Q: The target is a PE family protein from Umezawaea: MSIDNADPVAVLRTAVQVASAPLFRLNDQPSRRPSPVVGEAVNRALGAFVATARPVQAQLAALISADPLGPVATAVNHVRLAFGHFGTDEDRLDAACAELDAARKALDGQEAEDLPNLHPPIRG

The starting nanobody, numbered sequentially along its chain, is: QVQLQESGGGLVQAGGSLRLSCAASGSISGSPYAGWYRQAPGKQREFVAISLLGSPYYAGSVKGRFTISRDNAKNTVYLQMNSLEPEDTAVYYCNVYVGDRFYWGQGTQVTVSA

A model of the two together, with the target as the first chain:
Amino acid sequence: MSIDNADPVAVLRTAVQVASAPLFRLNDQPSRRPSPVVGEAVNRALGAFVATARPVQAQLAALISADPLGPVATAVNHVRLAFGHFGTDEDRLDAACAELDAARKALDGQEAEDLPNLHPPIRG
Amino acid sequence: QVQLQESGGGLVQAGGSLRLSCAASGSISGSPYAGWYRQAPGKQREFVAISLLGSPYYAGSVKGRFTISRDNAKNTVYLQMNSLEPEDTAVYYCNVYVGDRFYWGQGTQVTVSA
Repeated sequence: MSIDNADPVAVLRTAVQVASAPLFRLNDQPSRRPSPVVGEAVNRALGAFVATARPVQAQLAALISADPLGPVATAVNHVRLAFGHFGTDEDRLDAACAELDAARKALDGQEAEDLPNLHPPIRG
Repeated sequence: QVQLQESGGGLVQAGGSLRLSCAASGSISGSPYAGWYRQAPGKQREFVAISLLGSPYYAGSVKGRFTISRDNAKNTVYLQMNSLEPEDTAVYYCNVYVGDRFYWGQGTQVTVSA
């Protein structure tokens, strides 16, 4: 994993990816999934997200404050909801994966051009 | 092996305020996640407020009226509930993420009379 420490969006994208990939693989399996196996996978996914995203927590908060309806705020809200489904009586894996997929989609196209105060250098 | 105990619920008239407490039996310092959820009779449990890495998010129906907060010295998560409406009537549950897993409380009843 190669992350520019000065680019909080790239770190957030990576954090979403490391959390979601193993959950998406588990959810794509055709067989029934025992509840303890799902719970453990979800717990690990939150741990991986936090380990990846924590170093840029303040920068993400600033981006959300600057554009609370923007893609970063939207993505982080989907991550919150994904992990909020665990411990309810609903189908947690499908709902969590749907929220993580939405977080990924909100960040799609956020290469540097779509963020407030972040612009790629113009080079010919 | 963290146990969560909610308290602070009860009967309150519309327009009133309550503060819910979620006391943990062990340290929640450094916990990346705390949340409040509610379940009204015959409805699915829904989120009310979720804090991830210290950044809170609220359901649209409670935004501006409810505030999630934490006191790490007391190992307690709070939900301050202002301007209560009868539609806020529900059992309220807290959860936290500690030691690589989620823990839930047993819930506290909030009833808002017209």

A: Every structure and binding outcome here is a computed prediction, with nothing measured.

Q: How does predicted affinity change with the binder mutation L53D?

A: It falls sharply. Leu53, in the binder's CDR2, rests against target Ala53 and Gln57, whereas the aspartate variant has no reliable docked pose. A short, charged side chain probably suits this patch poorly, since burying it means stripping away its water.

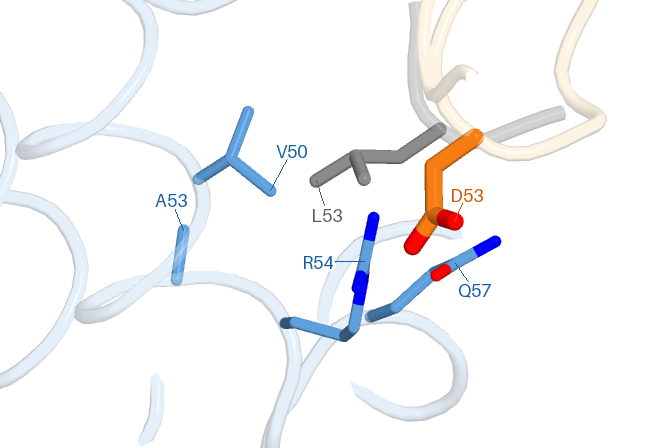
L53D is overlaid on the baseline pose, with the old side chain gray, the new one orange, and target Val50, Ala53, Arg54 and Gln57 blue. The close-ups each come from a single predicted structure, whose polar contacts are dashed; some don't hold up in repeat predictions, and the text doesn't count them.

Q: What affinity change is expected for Y33E+G54S+Y57K?

A: A large decrease. In the baseline, CDR1 Tyr33 lies against target Phe83. In CDR2, Gly54 grazes target Gln57, and Tyr57 covers target Asn77 and Arg80. The variant cannot be placed with confidence. Lysine beside arginine could be repulsive, but the three mutations' effects cannot be separated.

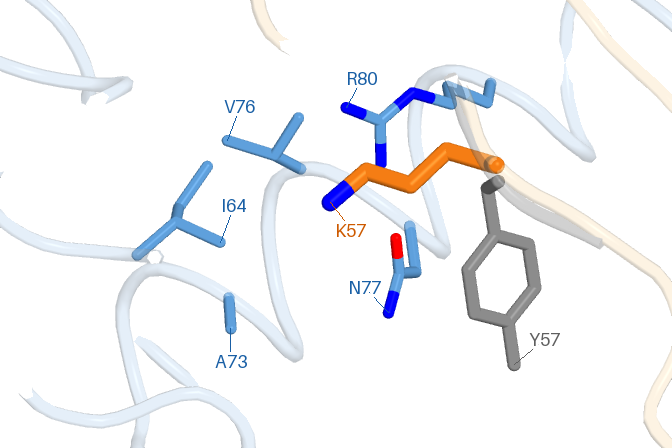
Y57K is overlaid on the baseline pose near target Val76, Asn77 and Arg80.

Q: Does P32W improve predicted affinity?

A: No, it drops. Pro32 in CDR1 touches target Val50. Tryptophan keeps that contact and reaches target Arg54 and Gln57, while binder Phe102 picks up target Asn43. These added contacts don't explain the loss, though proline's rigidity may help shape the loop.

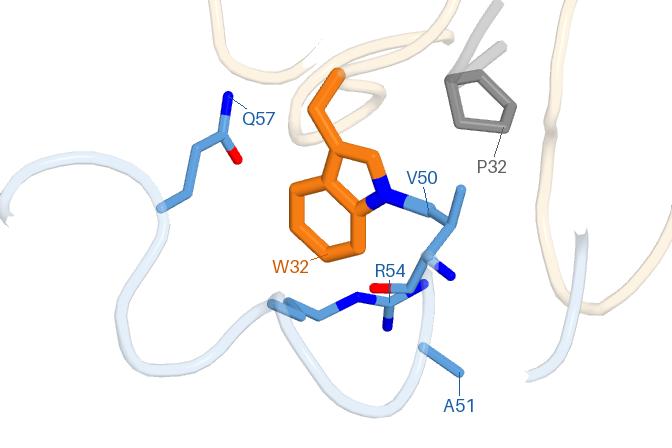
P32W is shown with target Val50, Ala51, Arg54 and Gln57.

Q: Verdict on P32R+Y33R+Y57L?

A: Strongly detrimental to predicted binding. The three original rings meet target Val50, Phe83, Asn77 and Arg80, and without them no convincing complex emerges. Two new positive charges may be unwelcome on an arginine-bearing surface, although no single mutation can be blamed.

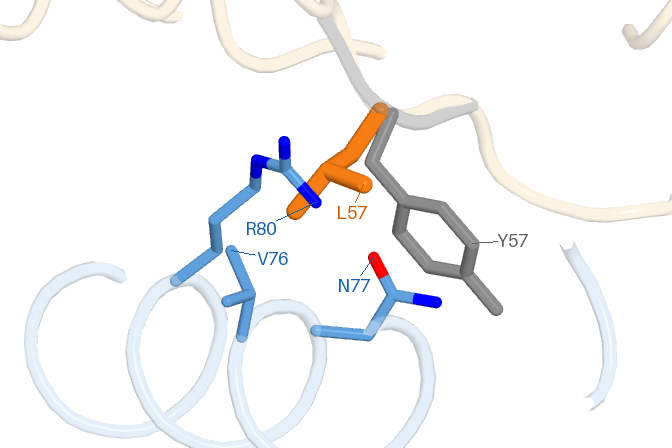
Y57L is overlaid on the baseline pose beside target Val76, Asn77 and Arg80.

Q: Tighter or looser binding after P56G+Y57D+Y97F?

A: Looser, by prediction. Binder position 56 only brushes target Arg80 either way, but Asp57 merely skims target Asn77, Arg80 and Leu81, where tyrosine packs against the first two. In CDR3, Phe97 touches target Gly47 and Val50 but lacks the hydroxyl that bonds Tyr97 to that glycine's backbone. Either loss could matter.

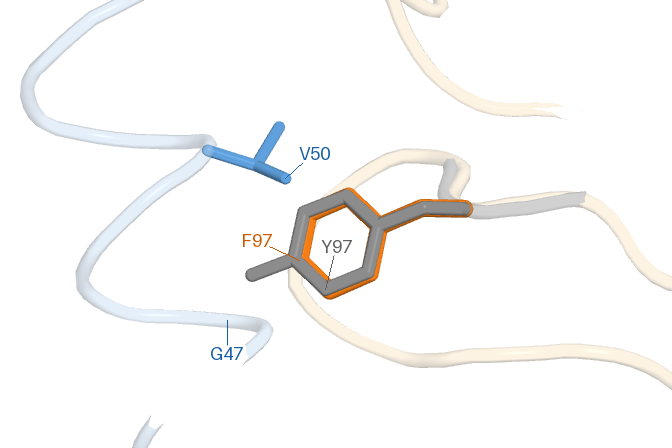
Y97F is shown near target Gly47 and Val50, with the old binder overlaid on the new pose.

Q: Describe the change in predicted affinity from Y97Q.

A: It falls steeply, and the variant has no dependable pose. Glutamine can form hydrogen bonds too, so binder Tyr97 probably also needs its ring's reach and rigidity to engage the backbone of target Gly47.

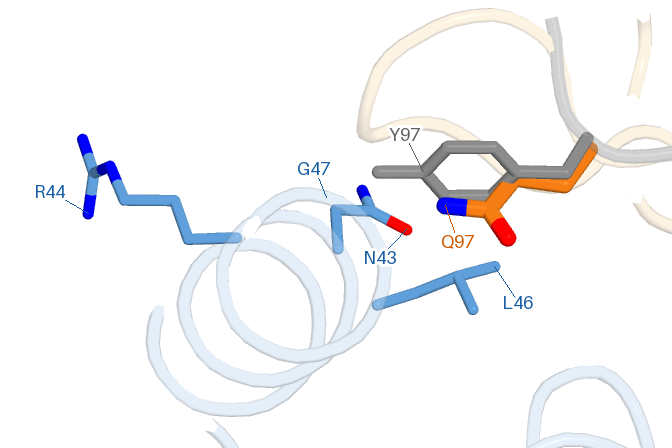
Y97Q is overlaid on the baseline pose near target Asn43, Arg44, Leu46 and Gly47.

Q: What is the expected affinity change for I50R?

A: A large decrease. Ile50 in CDR2 leans on target Arg80, and the variant finds no trustworthy placement. It likely trades nonpolar packing for crowding and repulsion between two arginines.

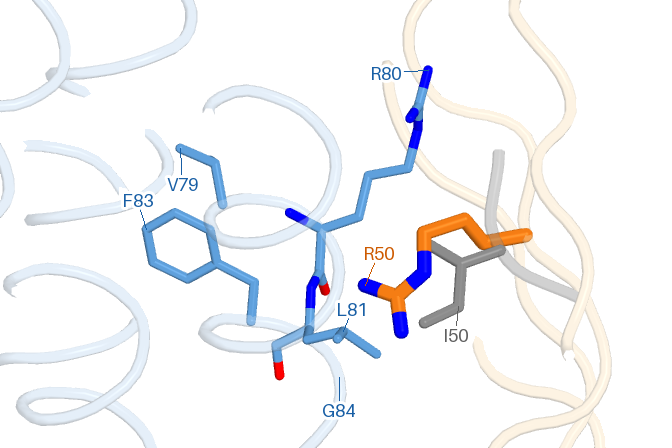
I50R is overlaid on the baseline pose near target Val79, Arg80 and Phe83.

Q: Is L53F predicted to improve affinity?

A: Yes, and it becomes the baseline. Phenylalanine keeps leucine's contacts with target Ala53 and Gln57 and adds target Phe49, Leu60 and Val76. The larger ring seems to reach further into a hydrophobic patch between helices.

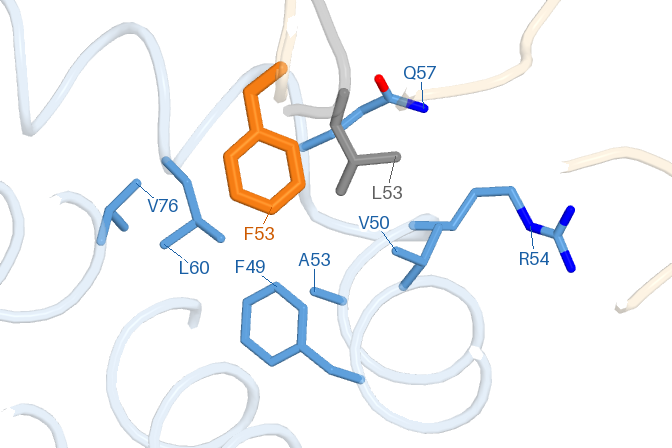
L53F is shown among target Phe49, Ala53, Gln57, Leu60 and Val76.

Q: What is the verdict on adding Y57F?

A: Neutral for predicted binding, so it is not kept. Both rings lie against target Arg80, and phenylalanine also meets target Leu81. The hydroxyl appears dispensable in this setting.

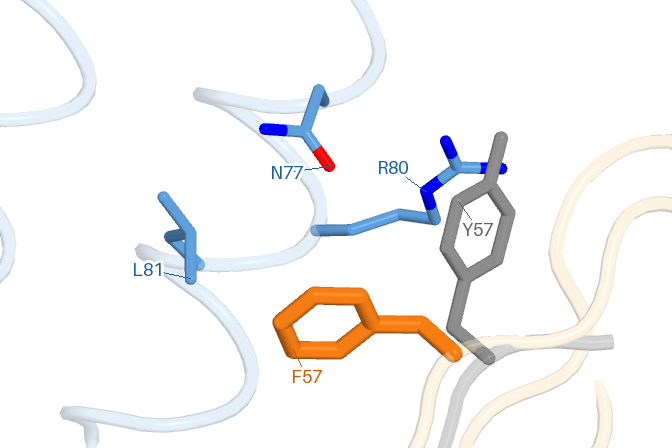
Y57F is shown beside target Asn77, Arg80 and Leu81.

Q: Tighter or looser with S55I?

A: Predicted binding is tighter, and S55I joins L53F in the baseline. Ser55 in CDR2 hardly reaches target Arg80 at this stage, whereas isoleucine settles against target Ala61 and Ile64. Covering that nonpolar patch plausibly supplies the gain.

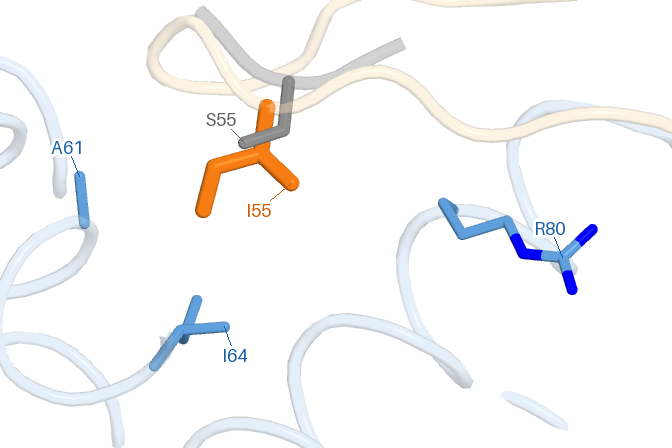
S55I is shown with target Ala61, Ile64 and Arg80.

Q: How does predicted affinity respond to Y57F on this baseline?

A: It falls, so tyrosine stays. Phenylalanine retains target Arg80 and adds target Val76, which doesn't account for the drop. The same mutation is neutral before S55I, suggesting that these nearby binder positions influence each other.

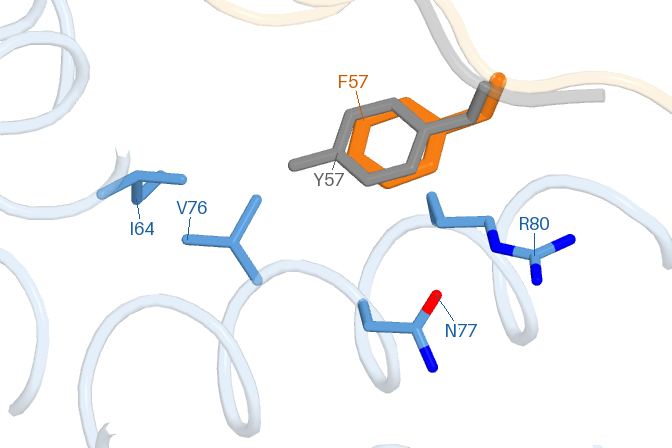
Y57F is shown near target Ile64, Val76, Asn77 and Arg80.

Q: What change is expected from S31V+P32Q+Y57Q?

A: A large decrease in affinity. Binder Ser31 has no consistent target contact, but Pro32 meets target Val50 and Arg54, and binder Tyr57 meets target Arg80. The variant's pose is uncertain. Losing two rings may cost packing and rigidity, though this step isolates neither.

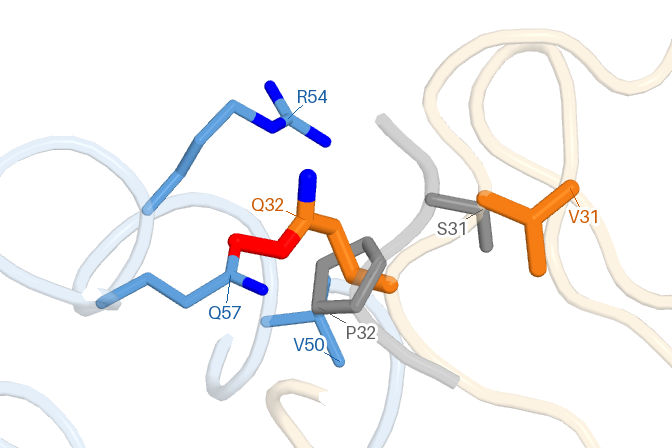
S31V and P32Q are shown with target Val50, Arg54 and Gln57.

Q: Does D100F improve modelled affinity?

A: No, it drops. Neither aspartate nor phenylalanine at this CDR3 position stays in touch with the target, so the contacts offer no explanation.

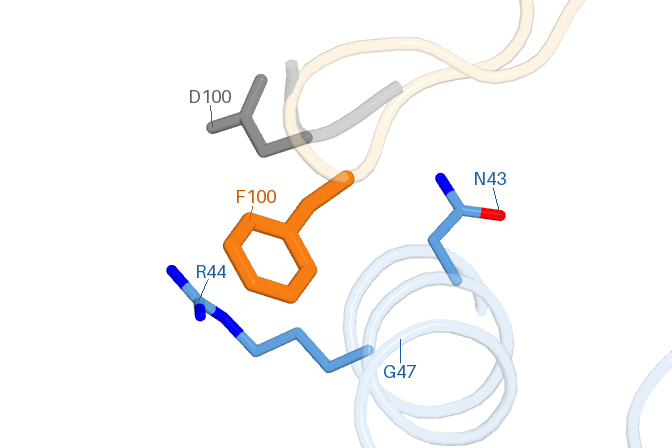
D100F is shown near target Asn43, Arg44 and Gly47, with the old binder overlaid on the new pose.

Q: Verdict on F53A+Y57S+F102W?

A: Highly detrimental in the prediction, with no credible pose. Alanine removes the ring reaching target Phe49, Leu60 and Val76, and serine removes the one on target Arg80. Tryptophan enlarges CDR3 Phe102, which already fits against target Leu46, Gly47, Phe83 and Phe86. Lost packing and crowding could both contribute.

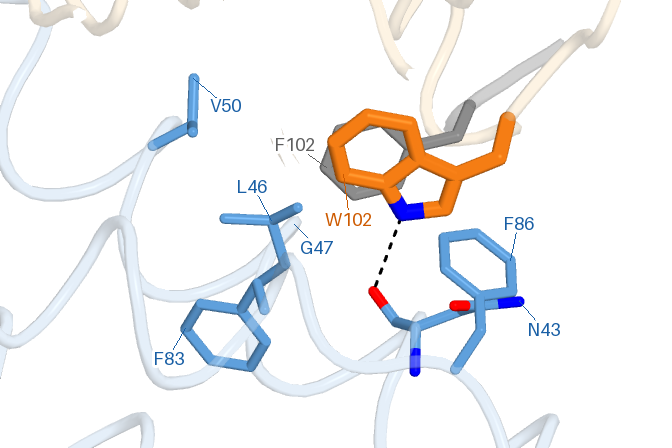
F102W is shown among target Leu46, Gly47, Phe83 and Phe86.

Q: Tighter or looser after F53L?

A: Tighter, as modelled, so the baseline now differs from the start only by S55I. The pose shifts. Binder Leu53 gives up target Phe49, Leu60 and Val76, sits against target Val50, Ala53, Arg54 and Gln57, and makes a backbone hydrogen bond to that glutamine.

Binder Tyr33 gains contact with target Leu46 and bonds to the backbones of target Arg80 and Phe83. Meanwhile, binder Gly30 and Tyr37 each lose a hydrogen bond, and binder Pro32 leaves target Arg54. With binder Ile55 present, leucine may permit a better overall fit, reversing the earlier preference.

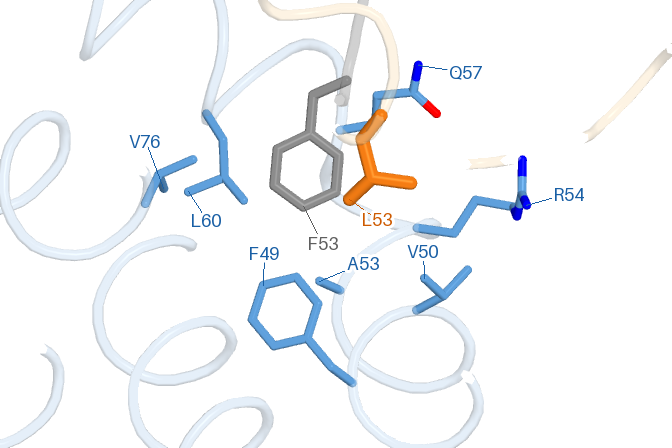
F53L is shown with target Phe49, Val50, Ala53, Arg54 and Gln57.

Q: Describe the predicted effect of Y33F+Y57F+D100F.

A: Predicted affinity rises, and all three enter the baseline. Binder Phe33 gives up tyrosine's hydrogen bonds to the target backbone and nestles against target Leu46, Phe83 and Gly84. Binder Phe57 adds target Val76, and binder Phe100 covers target Gly47, which aspartate only grazes.

In the framework, Tyr37 bonds to the backbone of target Gly84, and Phe47 moves from target Leu81 to Arg80. Binder Ile50 and Ile55 lose their backbone bonds to that arginine. Nonpolar packing may outweigh the lost bonds, but no single mutation earns the credit. Y57F and D100F each hurt alone on an earlier baseline, so context seems important.

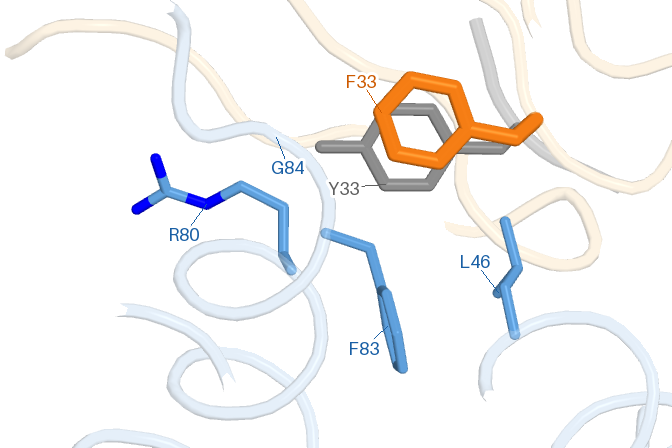
Y33F is shown beside target Leu46, Arg80, Phe83 and Gly84.

Q: What affinity change is expected for F57I?

A: A decrease. Isoleucine keeps target Asn77 and Arg80 but loses target Val76. Binder Phe47 returns from target Arg80 to Leu81, and binder Ile55 regains its backbone bond to the arginine. A branched side chain may fit this surface less well than a flat ring.

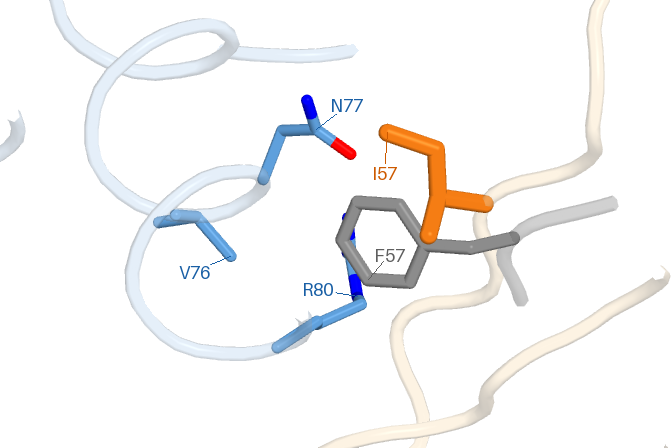
F57I is shown with target Val76, Asn77 and Arg80.

Q: Does F57S improve predicted affinity?

A: No, it holds about steady, and phenylalanine stays. Serine also loses target Val76, but it touches target Arg80 and hydrogen-bonds to target Asn77. Binder Ile50 regains its backbone bond to target Arg80, and binder Ile55 reaches target Leu60, while framework Tyr37 loses its bond and Phe47 shifts to target Leu81. Serine's polar contact, which isoleucine's side chain cannot make, may help offset the missing ring.

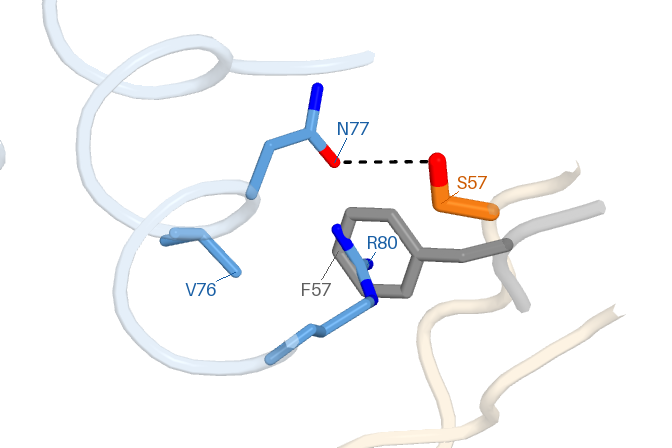
F57S is shown with target Val76, Asn77 and Arg80.

Q: Which design comes out best overall?

A: The one carrying Y33F+S55I+Y57F+D100F. It is predicted to bind far better than the start, with a confidently modelled interface: QVQLQESGGGLVQAGGSLRLSCAASGSISGSPFAGWYRQAPGKQREFVAISLLGIPFYAGSVKGRFTISRDNAKNTVYLQMNSLEPEDTAVYYCNVYVGFRFYWGQGTQVTVSA

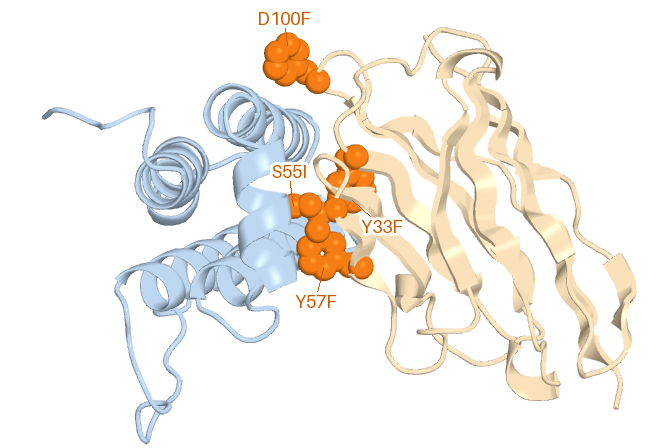
The final complex shows the target in pale blue, the binder in pale orange, and side chains that differ from the start as orange spheres.

Q: What does this target want from a binder?

A: The predictions favor mostly hydrophobic coverage of its helices. In CDR2, that means Ile50 and Leu52 against target Arg80, Ile55 on target Ala61 and Ile64, and leucine or phenylalanine at binder position 53, with leucine preferred once Ile55 is present. Binder position 57 accepts an aromatic ring or, in the final setting, a hydrogen-bonding serine, while isoleucine does worse.

Elsewhere they favor binder Pro32 on target Val50, a ring at binder position 33 against target Phe83, and binder Tyr97 bonding to the backbone of target Asn43 and Gly47. Binder Phe100 and Phe102 cover target Gly47 and Leu46, while framework Tyr37, Arg45 and Trp104 engage target Gly84 and Phe86.

They disfavor arginine at binder position 50, aspartate at 53, tryptophan at 32 and glutamine at 97, as well as swapping several interface rings for small or polar residues at once. Extra contacts alone do not guarantee better predicted binding, so each mutation needs judging alongside its neighbors.